# Nanobody mutations against a bacterial cysteine-rich CPCC domain-containing protein

Target, the cysteine-rich CPCC domain-containing protein: MQQAICPCCRFPTLEKRGNDDICKVCKWQDDGQDDPHADEVWGGPNFDYSLTEARKNFKTYRIMFRESDREN

Starting nanobody, numbered sequentially along the chain: QVQLVESGGGLVQAGGSLRLSCAASGSISKNYPMGWYRQAPGKERELVAAINSLGIIDYADSVKGRFTISRDNAKNTVYLQMNSLKPEDTAVYYCNFLNLSVIGGRYVLTDYWGKGTPVTVSS

Predicted structure:
Amino acid sequence: MQQAICPCCRFPTLEKRGNDDICKVCKWQDDGQDDPHADEVWGGPNFDYSLTEARKNFKTYRIMFRESDREN
Amino acid sequence: QVQLVESGGGLVQAGGSLRLSCAASGSISKNYPMGWYRQAPGKERELVAAINSLGIIDYADSVKGRFTISRDNAKNTVYLQMNSLKPEDTAVYYCNFLNLSVIGGRYVLTDYWGKGTPVTVSS
Repeated sequence: MQQAICPCCRFPTLEKRGNDDICKVCKWQDDGQDDPHADEVWGGPNFDYSLTEARKNFKTYRIMFRESDREN
Repeated sequence: QVQLVESGGGLVQAGGSLRLSCAASGSISKNYPMGWYRQAPGKERELVAAINSLGIIDYADSVKGRFTISRDNAKNTVYLQMNSLKPEDTAVYYCNFLNLSVIGGRYVLTDYWGKGTPVTVSS
């Protein structure tokens, strides 16, 4: 079974796109958002995050979340 | 075991150019992300440029249009062409390789870092 690519961290960690699966690497919950709409906040399982912000956070923190939203 | 060796840093006048190289040794997947981060004195390490396994490139806003990242998969080498250098680019530049492993059914991210190559841009 071939895994789908998480749109946030770009690792093949999802069962399929758009199925609300949580990426085990970056914790993005995949509501189907992708590049034409990456700057939009969809308000669902990713709360007030856009995909663009989640991607930026992954590059800095290795997780989608802002520093203020992370639990230790 | 993965080792990263940077080269190409040095002292350069503002407006000049440098080309950094990072050769990876050991067993690595050429599909994993590689890139460059930098750290100036008194500042946190920040992303400069990265290229992921799909060939998607991200640049820090401060370097867009001036820096170009590229990758030679046959040589396991990533490059950073730095043009129009500014004193604000002064930092130690670190090569990064981001490895994903599965250990005991869990995904484990491991960052590998080079020793760093100093870049000084004088005015």

All structures and outcomes below were computed rather than measured, and experiments might show otherwise.

## Round 1: Ile56Asp and Asp58Glu

Both mutations fell in the nanobody's CDR2, where Ile56 lay against target Arg10 and Asp58 formed a salt bridge with target Lys59. The variant was a much poorer predicted binder than the starting design. It could not be placed reliably on the target, so no contacts were available to explain the loss.

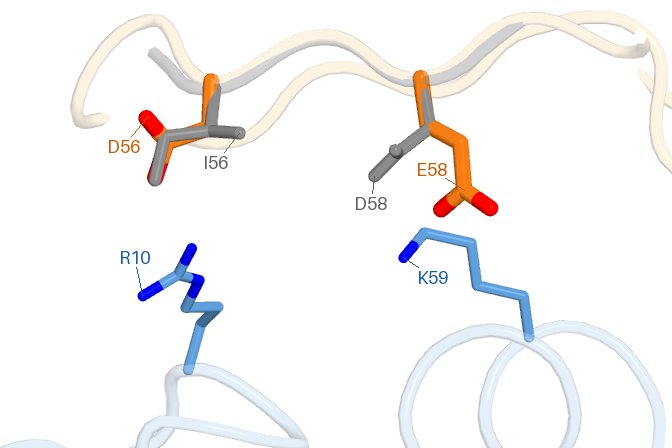
Ile56Asp and Asp58Glu overlaid on the earlier pose near target Arg10 and Lys59, with old side chains gray, new ones orange and target residues blue. Dashes in these pictures mark polar contacts in a single prediction; a bond that most other predictions lack is treated as absent in the text.

## Round 2: Asn52Asp and Leu98Thr

Asn52 in CDR2 touched target Arg10, and Leu98 in CDR3 packed against target Phe11, Phe58 and Arg62. Replacing them gave a far poorer predicted binder, again without a dependable pose. The smaller, polar threonine may have covered the two aromatic rings badly, although Asn52Asp could also have been responsible.

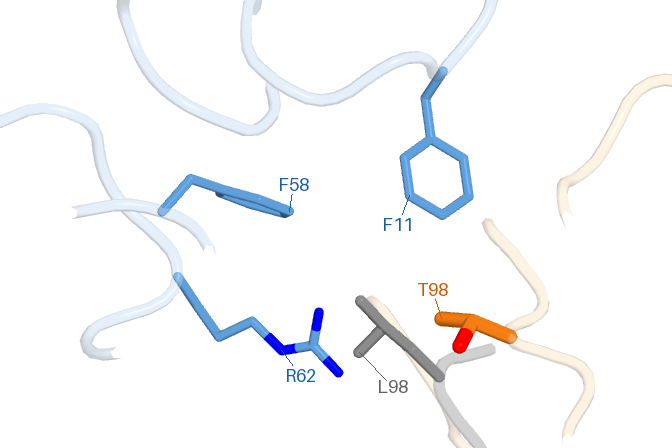
Leu98Thr beside target Phe11, Phe58 and Arg62.

## Round 3: Tyr32Trp, Leu54Asp and Ile56Asp

Tyr32 in CDR1 had no stable target contact, Leu54 in CDR2 grazed target Ile5 and Arg10, and Ile56 rested on that arginine. This combination was a better predicted binder and became the incumbent.

Asp56 formed a salt bridge with target Arg10, and Asp54 packed against target Ile5 and Arg10, while Trp32 made no lasting contact. Nanobody Asn52 and Ser53 gained hydrogen bonds to target Lys59 and the Arg10 backbone, respectively. Closer engagement of CDR2 plausibly helped. Ile56Asp was evidently tolerable in this setting, which cast suspicion on Asp58Glu in round 1.

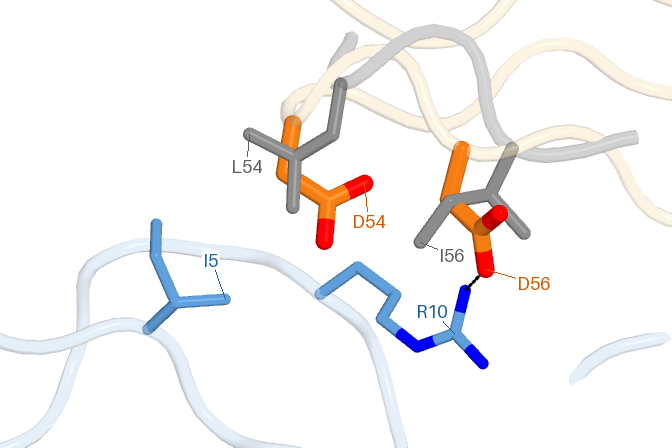
Leu54Asp and Ile56Asp beside target Ile5 and Arg10.

## Round 4: Pro33Glu and Asp54Leu

Pro33 in CDR1 packed on target Phe11, and Asp54, here reverted to leucine, contacted target Ile5 and Arg10. The result was a better predicted binder and replaced the incumbent.

Glu33 made a salt bridge with target Lys59, and Leu54 met target Ile5. The nanobody's Asn31 now packed on target Phe11 and Pro12, and its Tyr107 hydrogen-bonded to the Pro12 backbone, although the hydrogen bonds gained in round 3 disappeared. The new charge pair and nonpolar contacts may have outweighed that loss. Trp32, Glu33 and Asp56 were carried forward as the differences from the start.

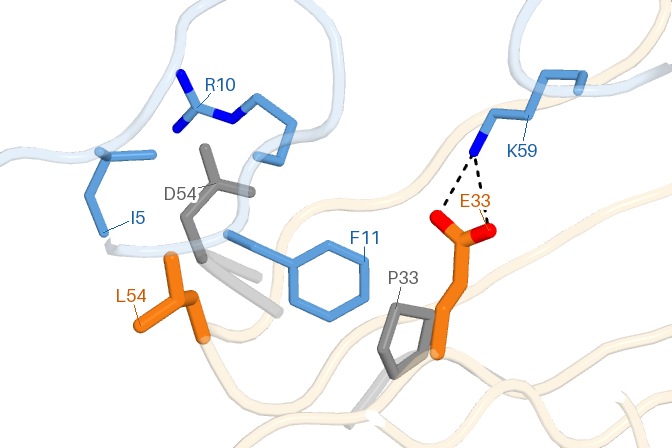
Pro33Glu and Asp54Leu with target Ile5, Arg10, Phe11 and Lys59.

## Round 5: Asn52Glu, Asp56Thr and Leu109Asn

Asn52 only brushed target Arg10, whereas Asp56 paired with its charge. Leu109 in CDR3 covered target Phe11, Phe58 and Arg62. The triple mutant was a much poorer predicted binder than the incumbent.

Glu52 remained peripheral, Thr56 touched target Arg10 without a salt bridge, and Asn109 scarcely reached target Val25 and Arg62. Lost aromatic packing and the lost charge pair probably both mattered, and a new salt bridge from Glu33 to target Arg62 did not compensate.

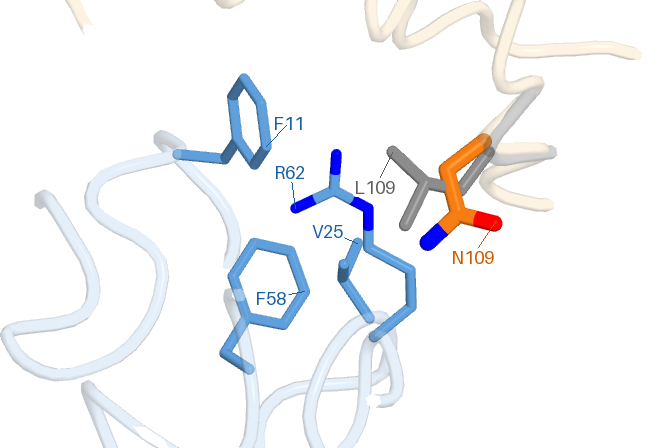
Leu109Asn with target Phe11, Val25, Phe58 and Arg62.

## Round 6: Leu54Ile, Asp56Arg and Asn96Tyr

Leu54 touched target Ile5, Asp56 paired with target Arg10, and Asn96 in CDR3 hydrogen-bonded to target Arg62. Together, the mutations produced a poorer predicted binder.

Ile54 kept its contact, but Arg56 put a positive charge beside target Arg10, and Tyr96 only skimmed target Lys59 and Arg62. Nanobody Tyr107 also lost its bond to the target Pro12 backbone. Repulsion and the missing hydrogen bonds were likely costs.

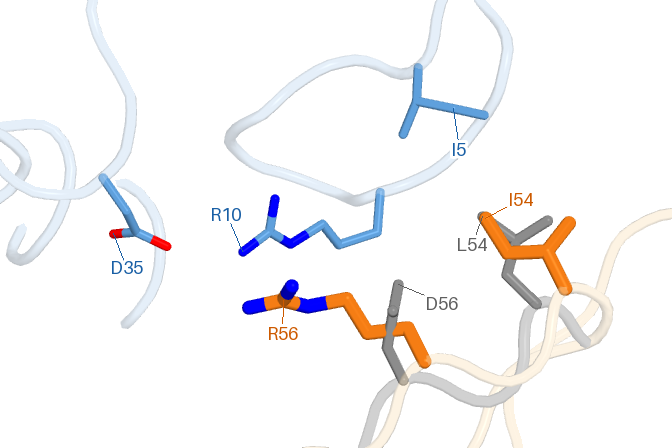
Leu54Ile and Asp56Arg near target Ile5, Arg10 and Asp35.

## Round 7: Trp32Phe, Leu54Glu and Asp56Glu

Trp32 lightly touched target Phe11, while Leu54 and Asp56 engaged target Ile5 and Arg10, respectively. The incumbent stayed, as this variant was a poorer predicted binder.

Phe32 remained marginal, Glu54 made no stable contact, and Glu56 lay against target Arg10 without forming a salt bridge. Nanobody Asp58 paired with that arginine instead, and Tyr107 lost its bond to the target Pro12 backbone. The longer acidic side chains apparently fitted this site less well.

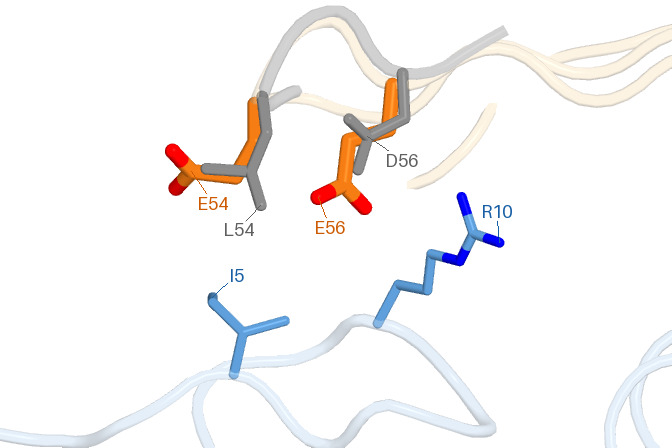
Leu54Glu and Asp56Glu beside target Ile5 and Arg10.

## Round 8: Asn96Ile and Tyr107Leu

Asn96 hydrogen-bonded to target Arg62. Tyr107 in CDR3 hydrogen-bonded to target Gln3 and the Pro12 backbone, and packed on target Thr13, Lys24 and Val25. The double mutant proved a far poorer predicted binder.

Ile96 hardly reached target Arg62, and Leu107 retained only target Thr13 and Lys24. Neither side chain can form hydrogen bonds, which probably contributed. The salt bridge between nanobody Asp58 and target Lys59 was also lost.

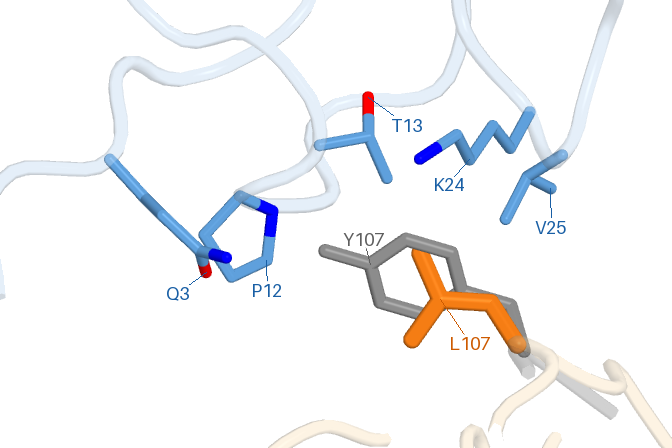
Tyr107Leu with target Gln3, Pro12, Thr13, Lys24 and Val25.

## Round 9: Leu98Asp and Tyr107Phe

Leu98 packed against target Phe11, Phe58 and Arg62, and Tyr107 spanned the patch from target Gln3 to Val25. Mutating both yielded a poorer predicted binder.

Asp98 formed a salt bridge with target Arg62 but left both phenylalanines, while nanobody Asp111 and Asp58 lost their salt bridges to target Arg62 and Lys59, respectively. The new charge pair thus seemed merely to replace an existing one. Phe107, lacking the hydroxyl, lost both hydrogen bonds as well as contact with target Val25.

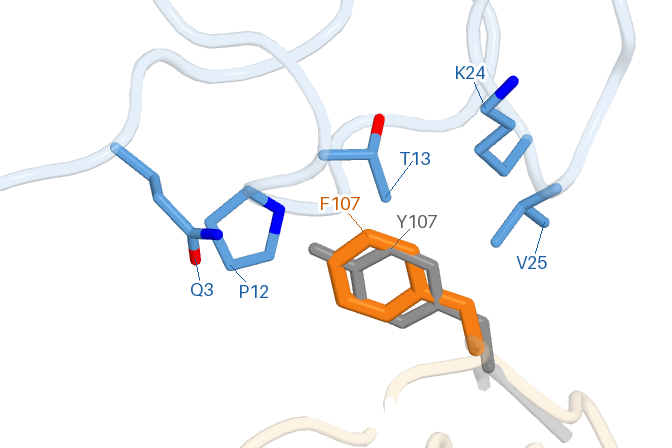
Tyr107Phe with target Gln3, Pro12, Thr13, Lys24 and Val25.

## Round 10: Glu33Gly, Leu98Phe and Leu100Phe

Glu33 paired with target Lys59. Leu98 and Leu100 in CDR3 shared target Phe11, with Leu100 also reaching target Val25. A much poorer predicted binder resulted, and its placement was uncertain. Glycine removed a charge, and two added rings may have crowded the surface, but no contacts could confirm either explanation.

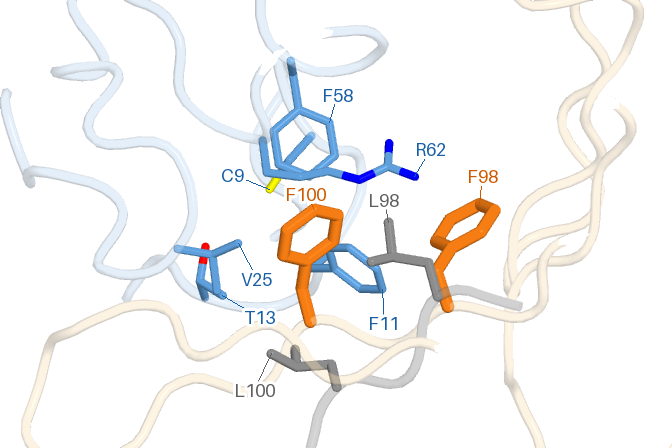
Leu98Phe and Leu100Phe overlaid on the earlier pose, with target Cys9, Phe11, Thr13, Val25, Phe58 and Arg62.

## Round 11: Trp32Phe and Leu98Tyr

Trp32 just reached target Phe11, whereas Leu98 sat against target Phe11, Phe58 and Arg62. This variant was a far poorer predicted binder, with no reliable pose. Trp32Phe had not disrupted placement in round 7, so a bulky ring at position 98 was the likelier cause.

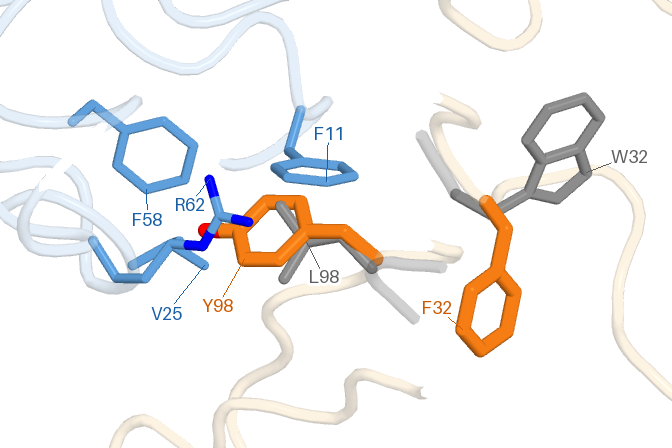
Trp32Phe and Leu98Tyr overlaid on the earlier pose, with target Phe11, Val25, Phe58 and Arg62.

## Round 12: Asn31Gln, Asp56Arg and Tyr107Asn

Asn31 in CDR1 touched target Phe11 and Pro12, Asp56 paired with target Arg10, and Tyr107 held its hydrogen-bonded position beside target Gln3. Relative to the incumbent, the variant was a poorer predicted binder.

Gln31 preserved its contacts, but Arg56 again faced the like charge of target Arg10, and Asn107 touched only target Val25. Although polar, asparagine was presumably too short to stand in for tyrosine.

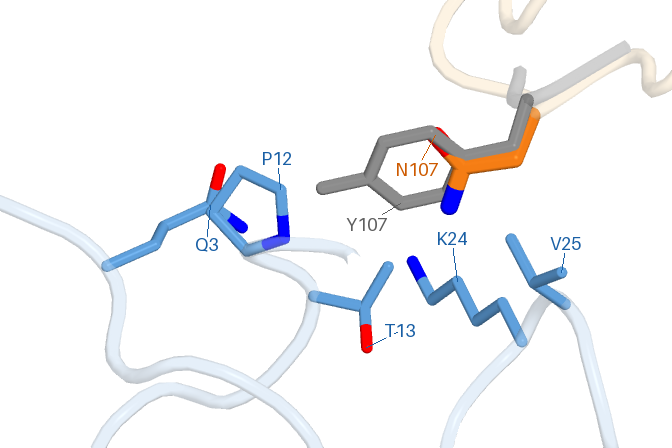
Tyr107Asn with target Gln3, Pro12, Thr13, Lys24 and Val25.

## Round 13: Asn52Asp and Leu54Val

Asn52 lay at the fringe of target Arg10, and Leu54 packed on target Ile5. These CDR2 mutations made a much poorer predicted binder.

Asp52 gained a salt bridge with target Arg10, Val54 kept its contact, and nanobody Glu33 and Ser53 gained contacts around target Phe11. However, Asp58 lost its salt bridge to target Lys59, and Tyr107 its bond to the target Pro12 backbone. This mixed exchange did not clearly explain so large a decline.

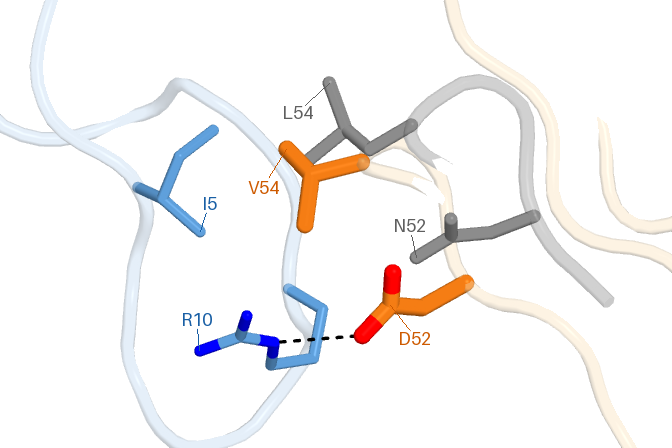
Asn52Asp and Leu54Val beside target Ile5 and Arg10.

## Round 14: Leu98Gln and Tyr107Pro

Leu98 contacted target Phe11, Phe58 and Arg62, while Tyr107 combined hydrogen bonding with packing on target Thr13, Lys24 and Val25. The mutant was a far poorer predicted binder than the incumbent.

Gln98 retained only target Arg62, and Pro107 only target Lys24. Shrinking both CDR3 contact areas probably accounted for the loss, and proline may also have constrained the loop.

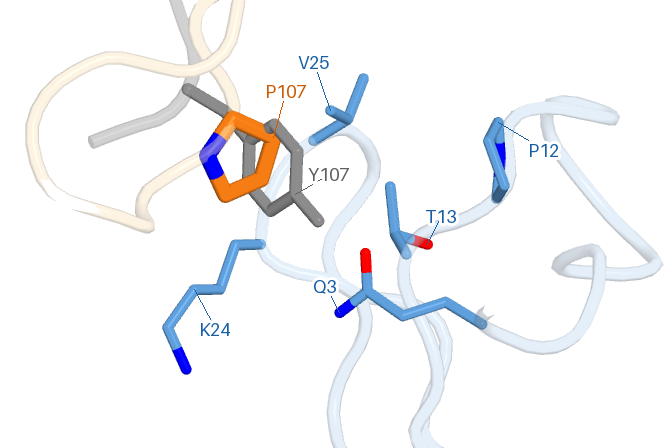
Tyr107Pro with target Gln3, Pro12, Thr13, Lys24 and Val25.

## Round 15: Asp56Ile and Ser101Asp

Asp56, here reverted to isoleucine, formed a salt bridge with target Arg10. Ser101 in CDR3 had no stable target contact. The pair gave a better predicted binder, which became the incumbent.

Ile56 packed on target Ile5 and Arg10, while nanobody Asp58 took over the salt bridge to Arg10 and Asn52 hydrogen-bonded to its backbone. Tyr107 lost its bond to target Pro12, and Leu109 left target Phe11 and Arg62. Adding nonpolar packing while keeping the arginine paired may have been the advantage. Asp101 made no lasting contact, and its contribution was unresolved.

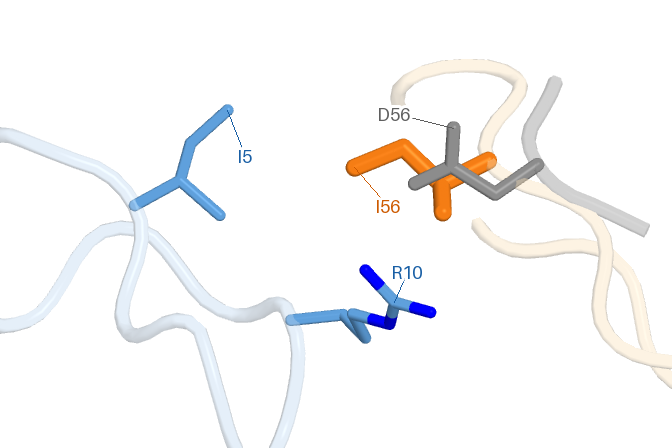
Asp56Ile beside target Ile5 and Arg10.

## Round 16: Leu54Asp and Tyr107Ala

Leu54 packed on target Ile5, and Tyr107 hydrogen-bonded to target Gln3 while covering target Thr13, Lys24 and Val25. The variant was a much poorer predicted binder.

The pose shifted, leaving Asp54 and Ala107 only glancing contacts with target Ile5 and Lys24, respectively. Nanobody Asn31, Asp58 and Leu100 also lost packing. Because Asp54 had been tolerated in round 3, removal of the tyrosine ring was the likelier cause.

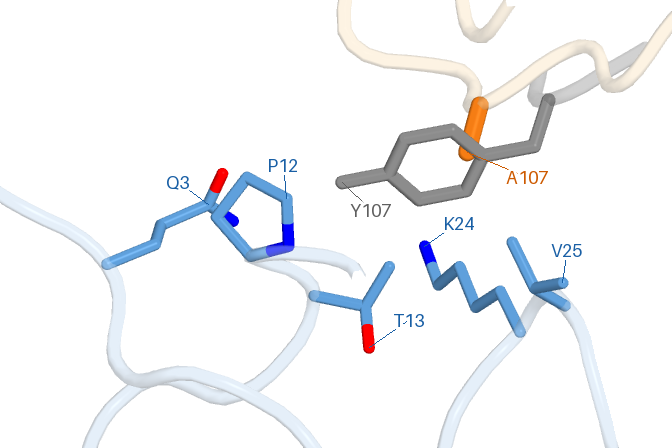
Tyr107Ala with target Gln3, Pro12, Thr13, Lys24 and Val25.

## The resulting design

The round 15 design was the best overall and a far better predicted binder than the start, with a confidently modelled interface. It differed from the start by Tyr32Trp, Pro33Glu and Ser101Asp, of which only Glu33 made a steady target contact.

Final sequence: QVQLVESGGGLVQAGGSLRLSCAASGSISKNWEMGWYRQAPGKERELVAAINSLGIIDYADSVKGRFTISRDNAKNTVYLQMNSLKPEDTAVYYCNFLNLDVIGGRYVLTDYWGKGTPVTVSS

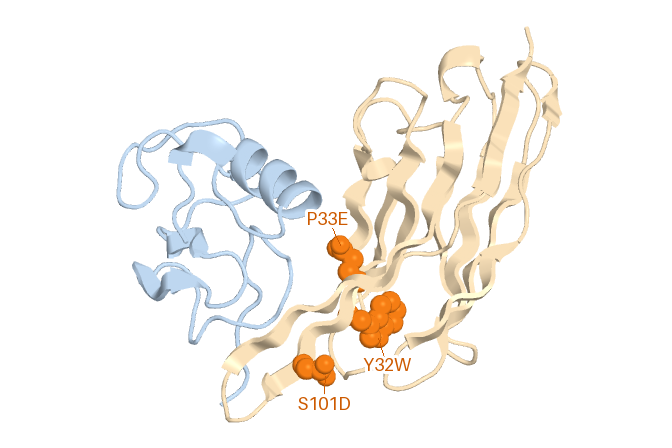
The whole final complex, with the target pale blue, the nanobody pale orange and side chains differing from the start as orange spheres.

## What the predictions favored

The predictions favored leucines at nanobody positions 98, 100 and 109 over the nonpolar surface formed by target Phe11, Val25 and Phe58, with Tyr107 supplying both a ring and a hydrogen bond to target Gln3. Leu54 and Ile56 suited target Ile5, and Asn31 covered target Phe11 and Pro12.

The target's basic residues called for well-placed acidic or polar partners. Glu33 and Asp58 paired with target Lys59, and Asp58 also with target Arg10, whose backbone bonded to Asn52. Asp111 and Asn96 engaged target Arg62. Framework Tyr37 hydrogen-bonded to that arginine and the Lys59 backbone, and Leu47 packed on the lysine, although neither was varied.

Since mutations always came in groups, individual effects remained inferences. With that caveat, the predictions favored keeping Leu98, Tyr107 and Asn96, and avoiding arginine at position 56, acidic residues at position 52, and new salt bridges that came at the expense of existing ones.